Mutating a minibinder against nucleoside 2-deoxyribosyltransferase

The starting design is a 64-residue minibinder that rests a helix and neighbouring strands against a largely helical patch of its target, nucleoside 2-deoxyribosyltransferase from Actinomycetes. All structures and outcomes here are computed predictions, not laboratory measurements.

Target sequence: MKPGTNDAPWTVAIIGSFRQYYEQTVSAALKFESALISVLTPPISRITNPGADFVRFETDAFNSSDHQIQAVTLTRILSADFVYVVAPGGYIGRTTSYELGRVHAEGIPVYYSERPEDLPIPVSDEQVATVDELTRLLGNRRLSGTLLGPELS

Starting binder: MKLIIELIENDDNTITVKIYFEDDEEKAVKATFGYENLGIVDKLILEIKRKYGRENVRIKFSNQ

The predicted pose of the binder on its target:
């Protein structure tokens, strides 16, 4: 039986300072995938190979070719049903801040592993959640067919 | 009925967007965009999700 195959799976984009928090990023991605939530970025196959070839560090934005890589990463982020920010200690780097601005402008739901320290975007307590808490919530929402949003009730 | 939007990352810094209904892949529409034009792709995906509902649209990324 393939009931998940007939329903479009939820998709998530995981963002944050992956060079600094590689293990937390991998843990989050594996937990989302095990809950049948597809991780659109970073690519799951590269996450499970710890050679670090696919890890993009927030501070390593290169000049012209980095703009091309960032454009593809942003497309993956904006394609997701929601965004999960790996923010240990509330750290939000420069690239992640830009990405969140674009995500916020499009109204894509955002959740944080910890409350951000310096982000000028309002963050409610409901947006701060572990991956386990969030996958349980989305499991319930999948049964109801409702996607979370600040204006939905 | 699910609408599939598959984004295929090519080796030449382009993305091919392939759009089809799950049960009718033979009629897929394809277009290829350079990375400088991905803003068009971003808006397209969001509009399709808004029109059809997120639960009816599946996003896939692949490498070719």

The binder follows the target's helical residues from Gln68 to Ser79 and also reaches its N-terminal loop. Each round mutates the parent sequence, meaning the best binder so far, and is judged against it. Only improvements are carried forward.

Round 1. Binder Ile45, in the helix, rests on target Ser79, while Glu55, in a loop, grazes target Ala8. Does I45D/E55K sacrifice binding strength? Result: Yes, predicted binding weakens. The variant has no reliable pose. Burying a carboxylate where a hydrocarbon sat may be costly, but the charge reversal at position 55 could also contribute.

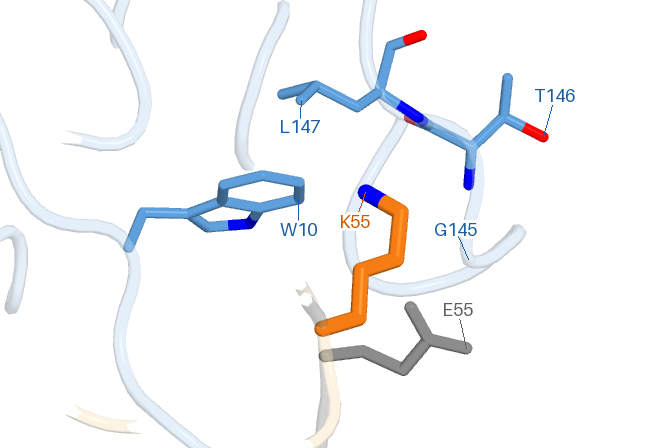
E55K overlaid on the parent's pose near target Trp10, Gly145, Thr146 and Leu147, with the old side chain gray, the new one orange and target residues blue. Dashes in these pictures mark polar contacts in a single prediction; the discussion ignores those that don't recur across predictions.

Round 2. The binder's strand residue Glu9 forms a salt bridge with target Arg76, and its loop residue Tyr35 lies against target Gln68 and Val72. Is E9Q/Y35R favourable or unfavourable for binding? Result: Strongly unfavourable, the prediction says. New contacts are uncertain, but losing an acid and adding a base plausibly suits an arginine-bearing helix poorly.

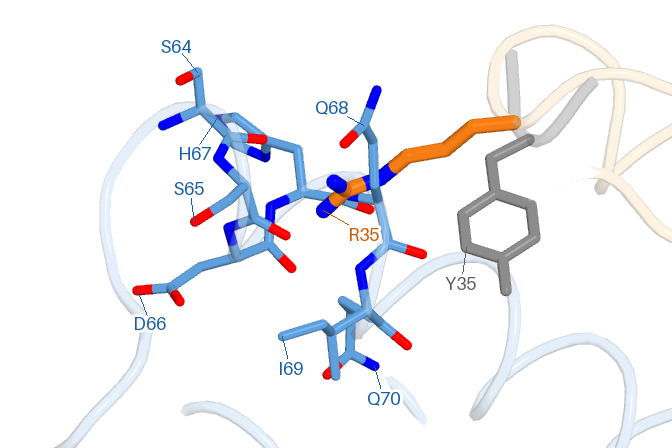
Y35R overlaid on the parent's pose beside target Ser64 through Gln70.

Round 3. On the binder's fourth strand, Arg58 brushes target Ala8 and Pro9, and Ile59 brushes target Leu40 and Ser79. Would R58Q/I59L hurt the binder's grip? Result: Yes, it is expected to weaken binding. No dependable pose emerges, and such faint original contacts do not explain the decline.

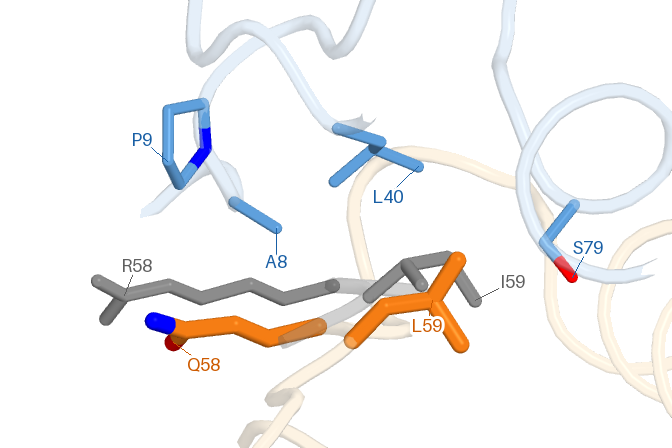
R58Q/I59L with target Ala8, Pro9, Leu40 and Ser79.

Round 4. Binder Asn63, on the fourth strand, has no lasting contact with the target. Is N63V worth synthesizing for tighter binding? Result: Probably not; predicted binding is about the same. Valine finds no steady partner either, which may be why the swap matters little.

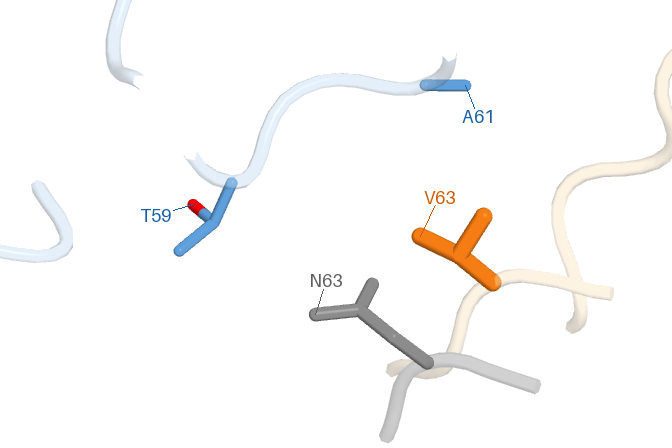
N63V with target Thr59 and Ala61.

Round 5. Binder Glu9 pairs with target Arg76, Leu38 in the binder's helix covers target Ala71 and Val72, and Val57 on its fourth strand skims target Ala8. If E9N/L38V/V57I were adopted, would it be worth keeping? Result: No, modelled binding declines sharply. The pose is unresolved. Losing the charge pair and shortening a hydrophobic contact are both plausible causes.

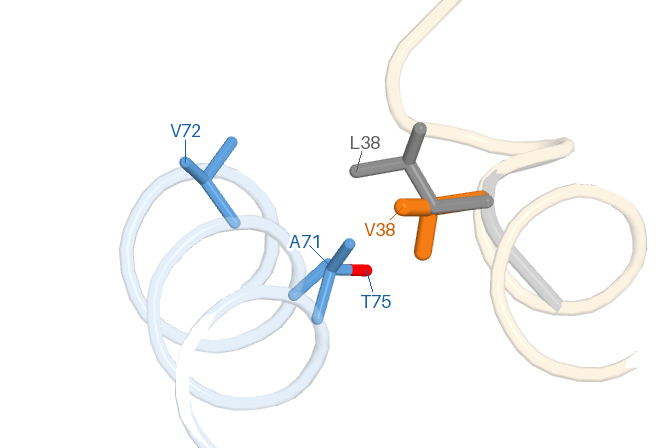
L38V overlaid on the parent's pose near target Ala71, Val72 and Thr75.

Round 6. Binder Arg54, in a loop, only lightly meets target Ala8 and Asp81. Can R54N be regarded as beneficial for engaging the target? Result: No, it is predicted to be detrimental. Asparagine cannot be placed reliably, but the arginine's charge may attract target Asp81 even without close contact.

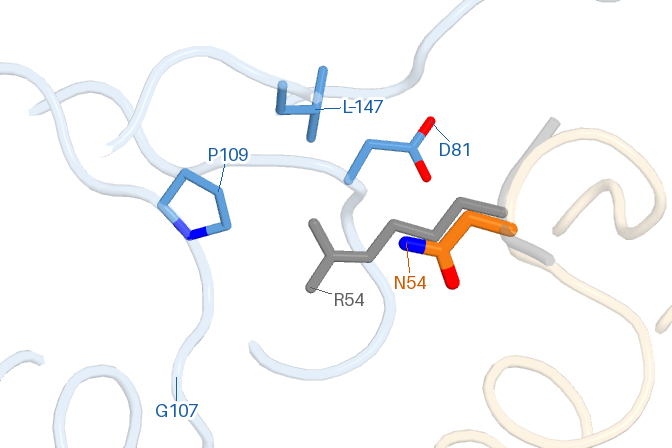
R54N with target Asp81, Gly107, Pro109 and Leu147.

Round 7. Binder Glu9 bridges to target Arg76, while Lys49 in the binder's helix pairs with target Asp81 and hydrogen-bonds to the backbone of target Ser79. Does E9D/K49Y sacrifice binding strength? Result: Yes, much of the predicted strength is lost. No clear pose is found. Aspartate has less reach and tyrosine lacks the charge, so both salt bridges may suffer.

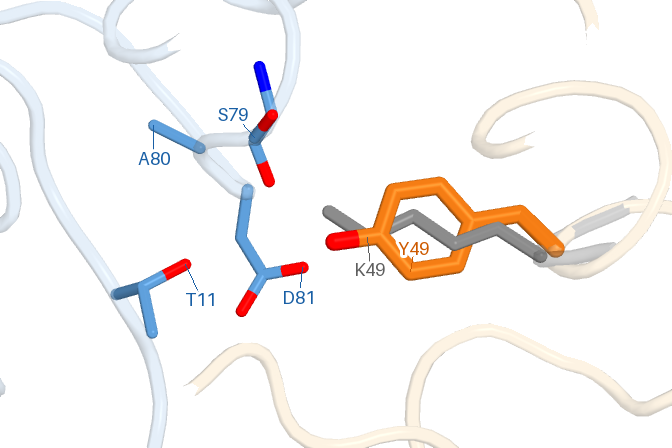
K49Y overlaid on the parent's pose near target Thr11, Ser79, Ala80 and Asp81.

Round 8. In the binder's helix, Asp42 hydrogen-bonds to target Thr75 and touches target Leu78, while Leu46 meets target Glu106 and Ile108. Binder Phe61, on the fourth strand, sits against target Leu40, Arg76 and Ser79. Is D42M/L46Y/F61I favourable or unfavourable? Result: Very unfavourable for computed binding. The placement is uncertain, and the lost hydrogen bond cannot be separated from the reshaping of two packing sites.

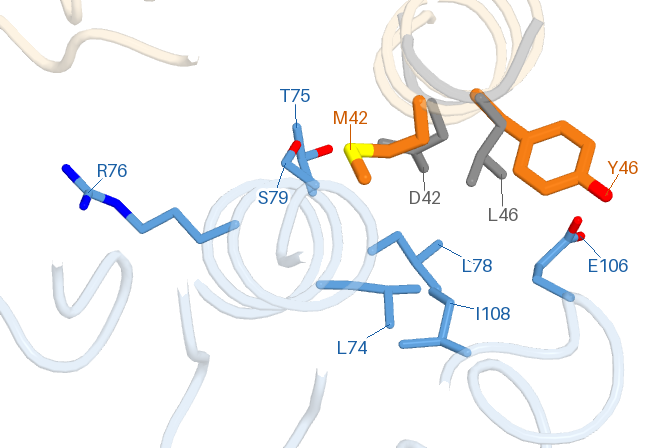
D42M/L46Y overlaid on the parent's pose near target Thr75, Leu78, Glu106 and Ile108.

Round 9. Binder Val41, in the helix, just reaches target Thr75, and binder Ile59 grazes target Leu40 and Ser79. Would V41D/I59V hurt the binder's grip? Result: Yes, the predicted grip is far weaker. There is no trustworthy pose, though a partly buried charge at position 41 could disturb the interface or the binder's own fold.

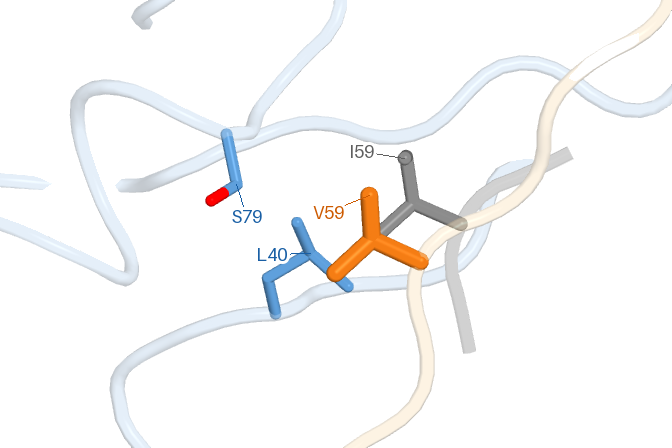
I59V with target Leu40 and Ser79.

Round 10. Binder Phe61 nestles among target Leu40, Arg76 and Ser79. Is F61M worth synthesizing for tighter binding? Result: No, it is predicted to bind worse. Methionine's contacts are unresolved, but this single mutation suggests that a flexible chain is a poor substitute for a broad, hydrophobic ring here.

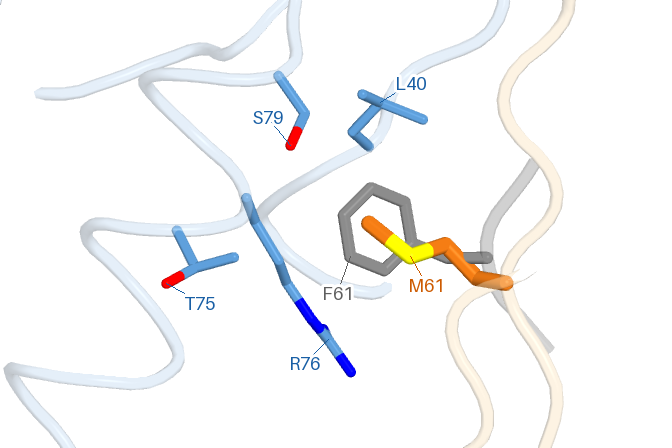
F61M with target Leu40, Thr75, Arg76 and Ser79.

Round 11. Binder Glu9 pairs with target Arg76, Ile15 on the binder's second strand touches target Val72, and binder Phe61 meets target Leu40, Arg76 and Ser79. If E9Q/I15V/F61H were adopted, would it be worth keeping? Result: No, computed binding falls steeply. No settled pose remains. A missing charge, a shorter side chain and a smaller, more polar ring may each contribute.

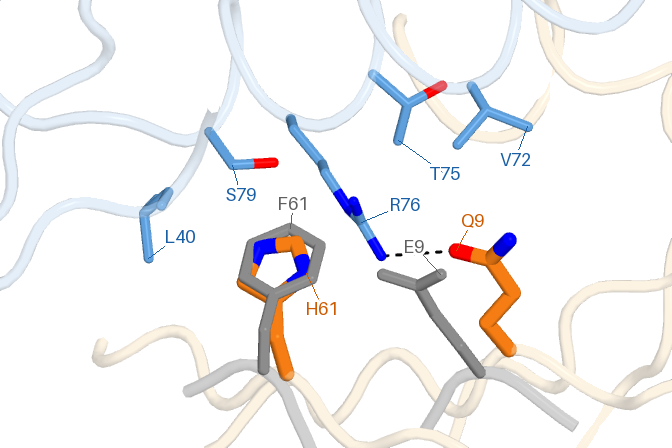
E9Q/F61H with target Leu40, Val72, Thr75, Arg76 and Ser79.

Round 12. Binder Ile59 makes only glancing contact with target Leu40 and Ser79. Can I59V alone be regarded as beneficial? Result: No, it is predicted to be inconsequential. Val59 rests on target Ser79 and binder Phe61 gains target Thr75, while binder Lys2 loses its hold on target Asn6 through Ala8. These changes may offset each other. The tolerance also points to V41D as the likely problem in round 9.

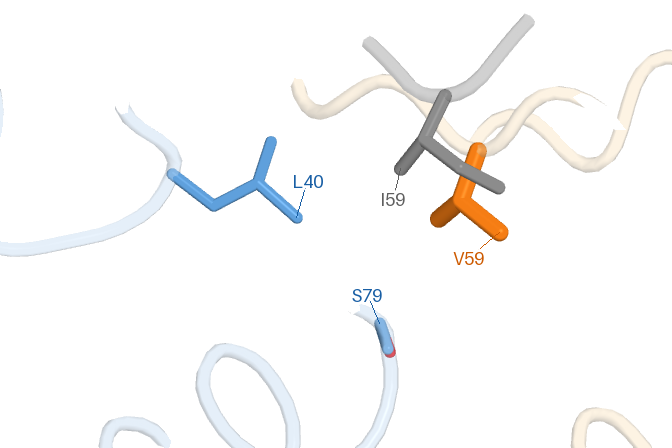
I59V beside target Leu40 and Ser79.

Round 13. Binder Lys2, in a loop, hydrogen-bonds to the backbone of target Asn6 and lies along target Asp7 and Ala8. Does K2M sacrifice binding strength? Result: No, predicted strength improves greatly, and K2M enters the parent sequence. Met2 keeps the packing without the hydrogen bond. Binder Lys49 gains a hydrogen bond to the backbone of target Ala80, and binder Phe61 leaves target Ser79. These small changes do not explain so large a gain; shedding lysine's charge may make this position easier to bury.

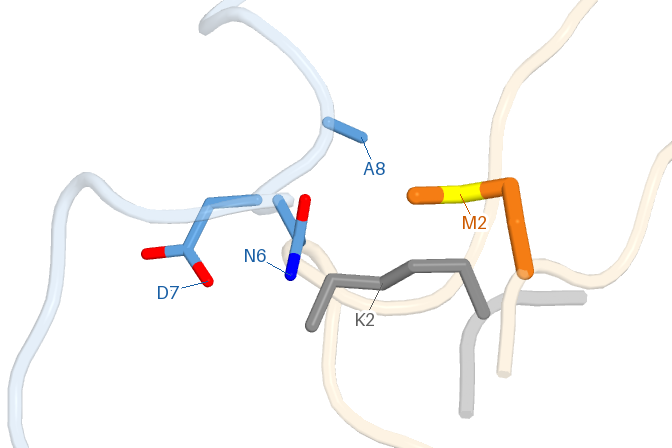
K2M with target Asn6, Asp7 and Ala8.

Round 14. Binder Ile45 touches target Ser79, and binder Phe61 now rests on target Leu40 and Arg76. Is I45V/F61W favourable or unfavourable? Result: Favourable for predicted binding, and both mutations join the parent sequence. Val45 stays on target Ser79, while Trp61 keeps the old ring's contacts, adds target Thr75 and hydrogen-bonds to target Ser79. The pose shifts, parting binder Met2 from target Ala8 and breaking salt bridges from binder Asp42 and Lys49 to target Arg102 and Asp81, respectively. The indole's larger face and NH donor plausibly help, although valine may share the credit.

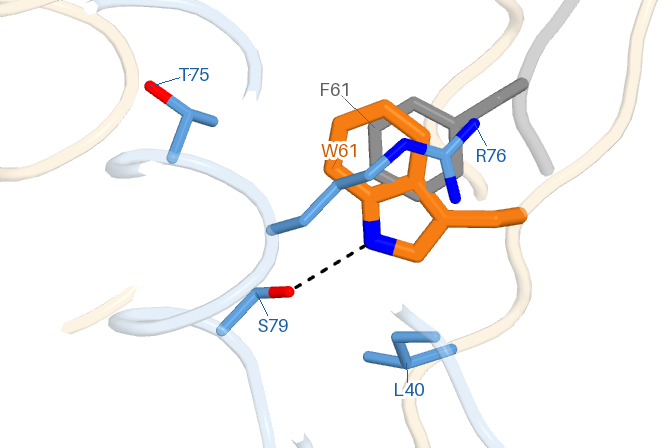
F61W with target Leu40, Thr75, Arg76 and Ser79.

Round 15. Binder Leu38 covers target Ala71 and Val72, and binder Ile59 now leans on target Ser79. Would L38A/I59E hurt the binder's grip? Result: Yes, it is expected to weaken binding severely. The pose is uncertain. Alanine may leave a hydrophobic patch uncovered, and glutamate may put charge in a sheltered spot.

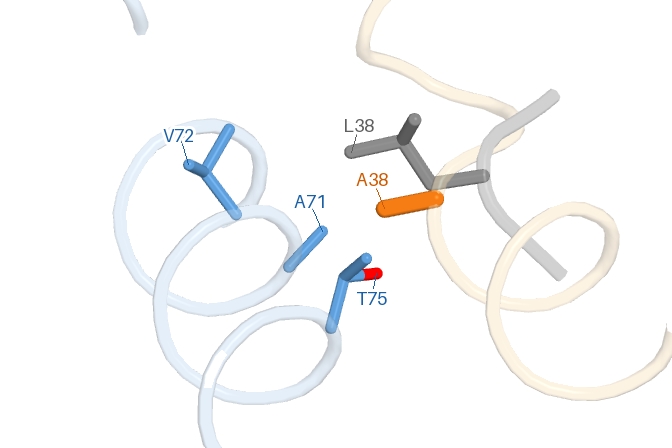
L38A overlaid on the parent's pose near target Ala71, Val72 and Thr75.

Round 16. In the binder's loops, Asp11 has no steady target partner and Glu55 now skims target Ser144. Binder Arg58 rests on target Ala8. If D11P/E55A/R58A were adopted, would it be worth keeping? Result: Yes, modelled binding improves, and all three enter the parent sequence. In a shifted pose, Ala55 touches target Asp7 and forms a backbone-to-backbone hydrogen bond with target Ala8, which Ala58 only grazes. Pro11 still has no steady partner. Binder Met2 regains target Ala8 and binder Asn13 hydrogen-bonds to target Gln68, while binder Tyr35 and Ile59 leave target Val72 and Ser79, respectively. Smaller side chains may let the target's loop approach, and proline may stiffen the binder's turn, but no mutation is tested alone.

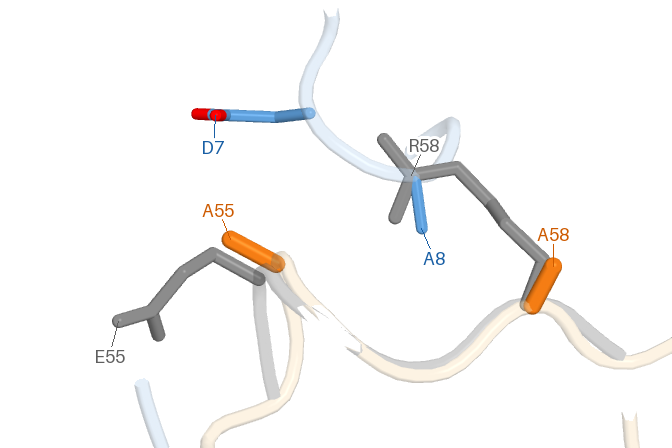
E55A/R58A near target Asp7 and Ala8, with the old binder overlaid on the new pose.

Round 17. Binder Met2 lies against target Ala8. Is M2H worth synthesizing for tighter binding? Result: Probably not; computed binding looks unchanged. His2 keeps that contact and adds hydrogen bonds to the backbone of target Asn6 and Ala8. Since histidine is mostly neutral, avoiding lysine's charge may matter more here than making hydrogen bonds.

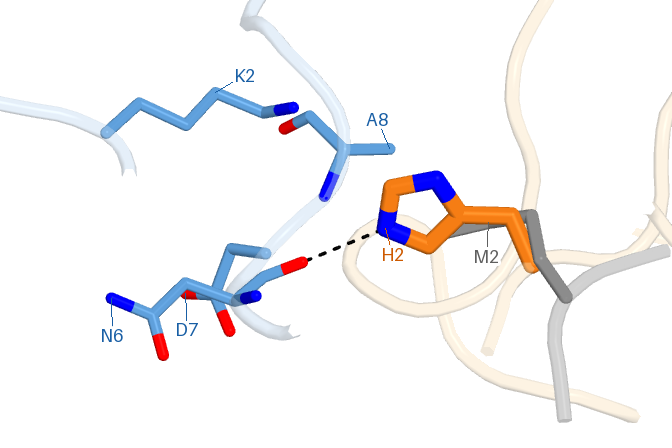
M2H with the target's Lys2, Asn6, Asp7 and Ala8.

Round 18. Binder Leu46 sits against target Glu106 and Ile108, and binder Asn63 now brushes target Arg76. Can L46H/N63F be regarded as beneficial? Result: No, it is predicted to be highly detrimental. His46 retains only target Glu106, and Phe63 has no lasting contact. As the pose shifts, binder Tyr35 regains target Val72, but binder Glu9 and Ile15 lose it, and Ile15 also leaves target Thr75. Poorer hydrophobic packing at position 46 is a likely cause, though Phe63 cannot be excluded.

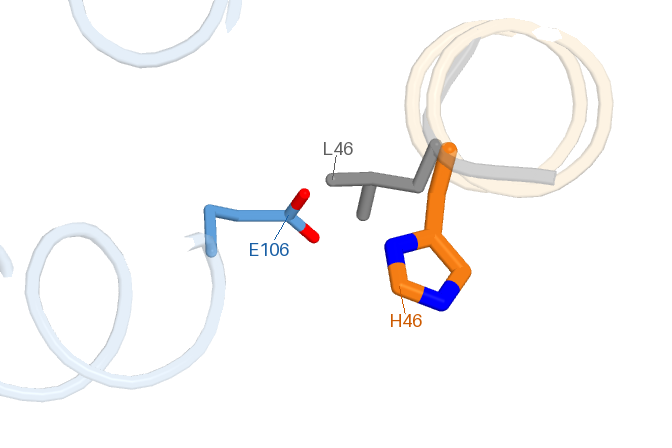
L46H near target Glu106, with the old binder overlaid on the new pose.

Round 19. Binder Leu46 contacts target Glu106 and Ile108, while binder Ile59 just reaches target Leu40 and Ser79. Does L46V/I59R sacrifice binding strength? Result: Yes, predicted strength drops sharply. No reliable pose is available. Valine may be too short to reach target Ile108, and arginine may be too bulky and charged for position 59.

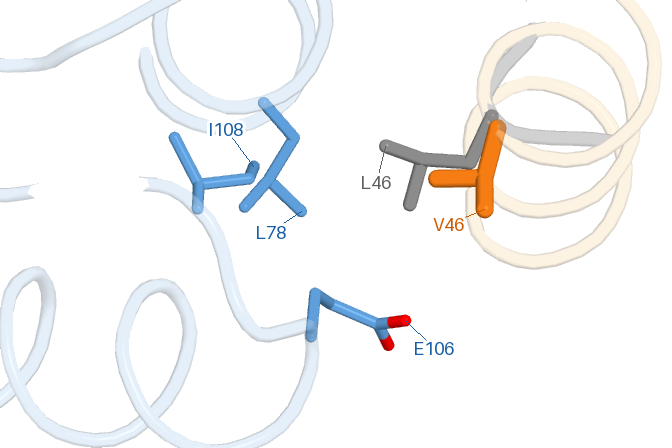
L46V overlaid on the parent's pose near target Leu78, Glu106 and Ile108.

The best design is that of round 16, carrying K2M/D11P/I45V/E55A/R58A/F61W. It is predicted to bind far better than the start, and its interface is modelled with confidence.

Final binder: MMLIIELIENPDNTITVKIYFEDDEEKAVKATFGYENLGIVDKLVLEIKRKYGRANVAIKWSNQ

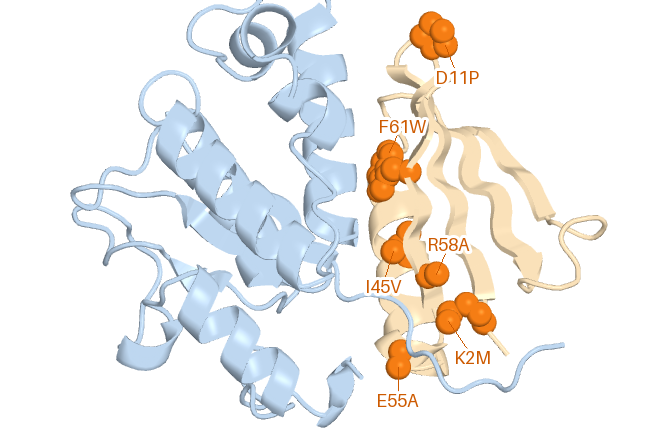
The final complex, with the target pale blue, the binder pale orange and side chains that differ from the start as orange spheres.

The predictions favour a binder that covers the target's helical face with hydrophobic side chains: Ile15 and Leu38 around target Val72, Tyr35 by target Gln68, Val45 on target Ser79 and Leu46 against target Ile108. Position 61 appears to want a large aromatic ring, with tryptophan offering both packing and a hydrogen bond.

Around this core, they favour complementary charges. In the final model, binder Glu9 pairs with target Arg76, binder Asp42 with target Arg102, and binder Lys49 and Arg54 with target Asp81. Beside the target's N-terminal loop, methionine or histidine suits binder position 2, and alanines at 55 and 58 do well in combination with Pro11.

The predictions discourage disturbing those charge pairs, shortening binder Leu38 or Leu46, and placing charge at binder positions 41, 45 or 59. Most of these cautions come from combined mutations, so the firmest are those tested alone: avoid methionine at position 61, asparagine at 54 and lysine at 2.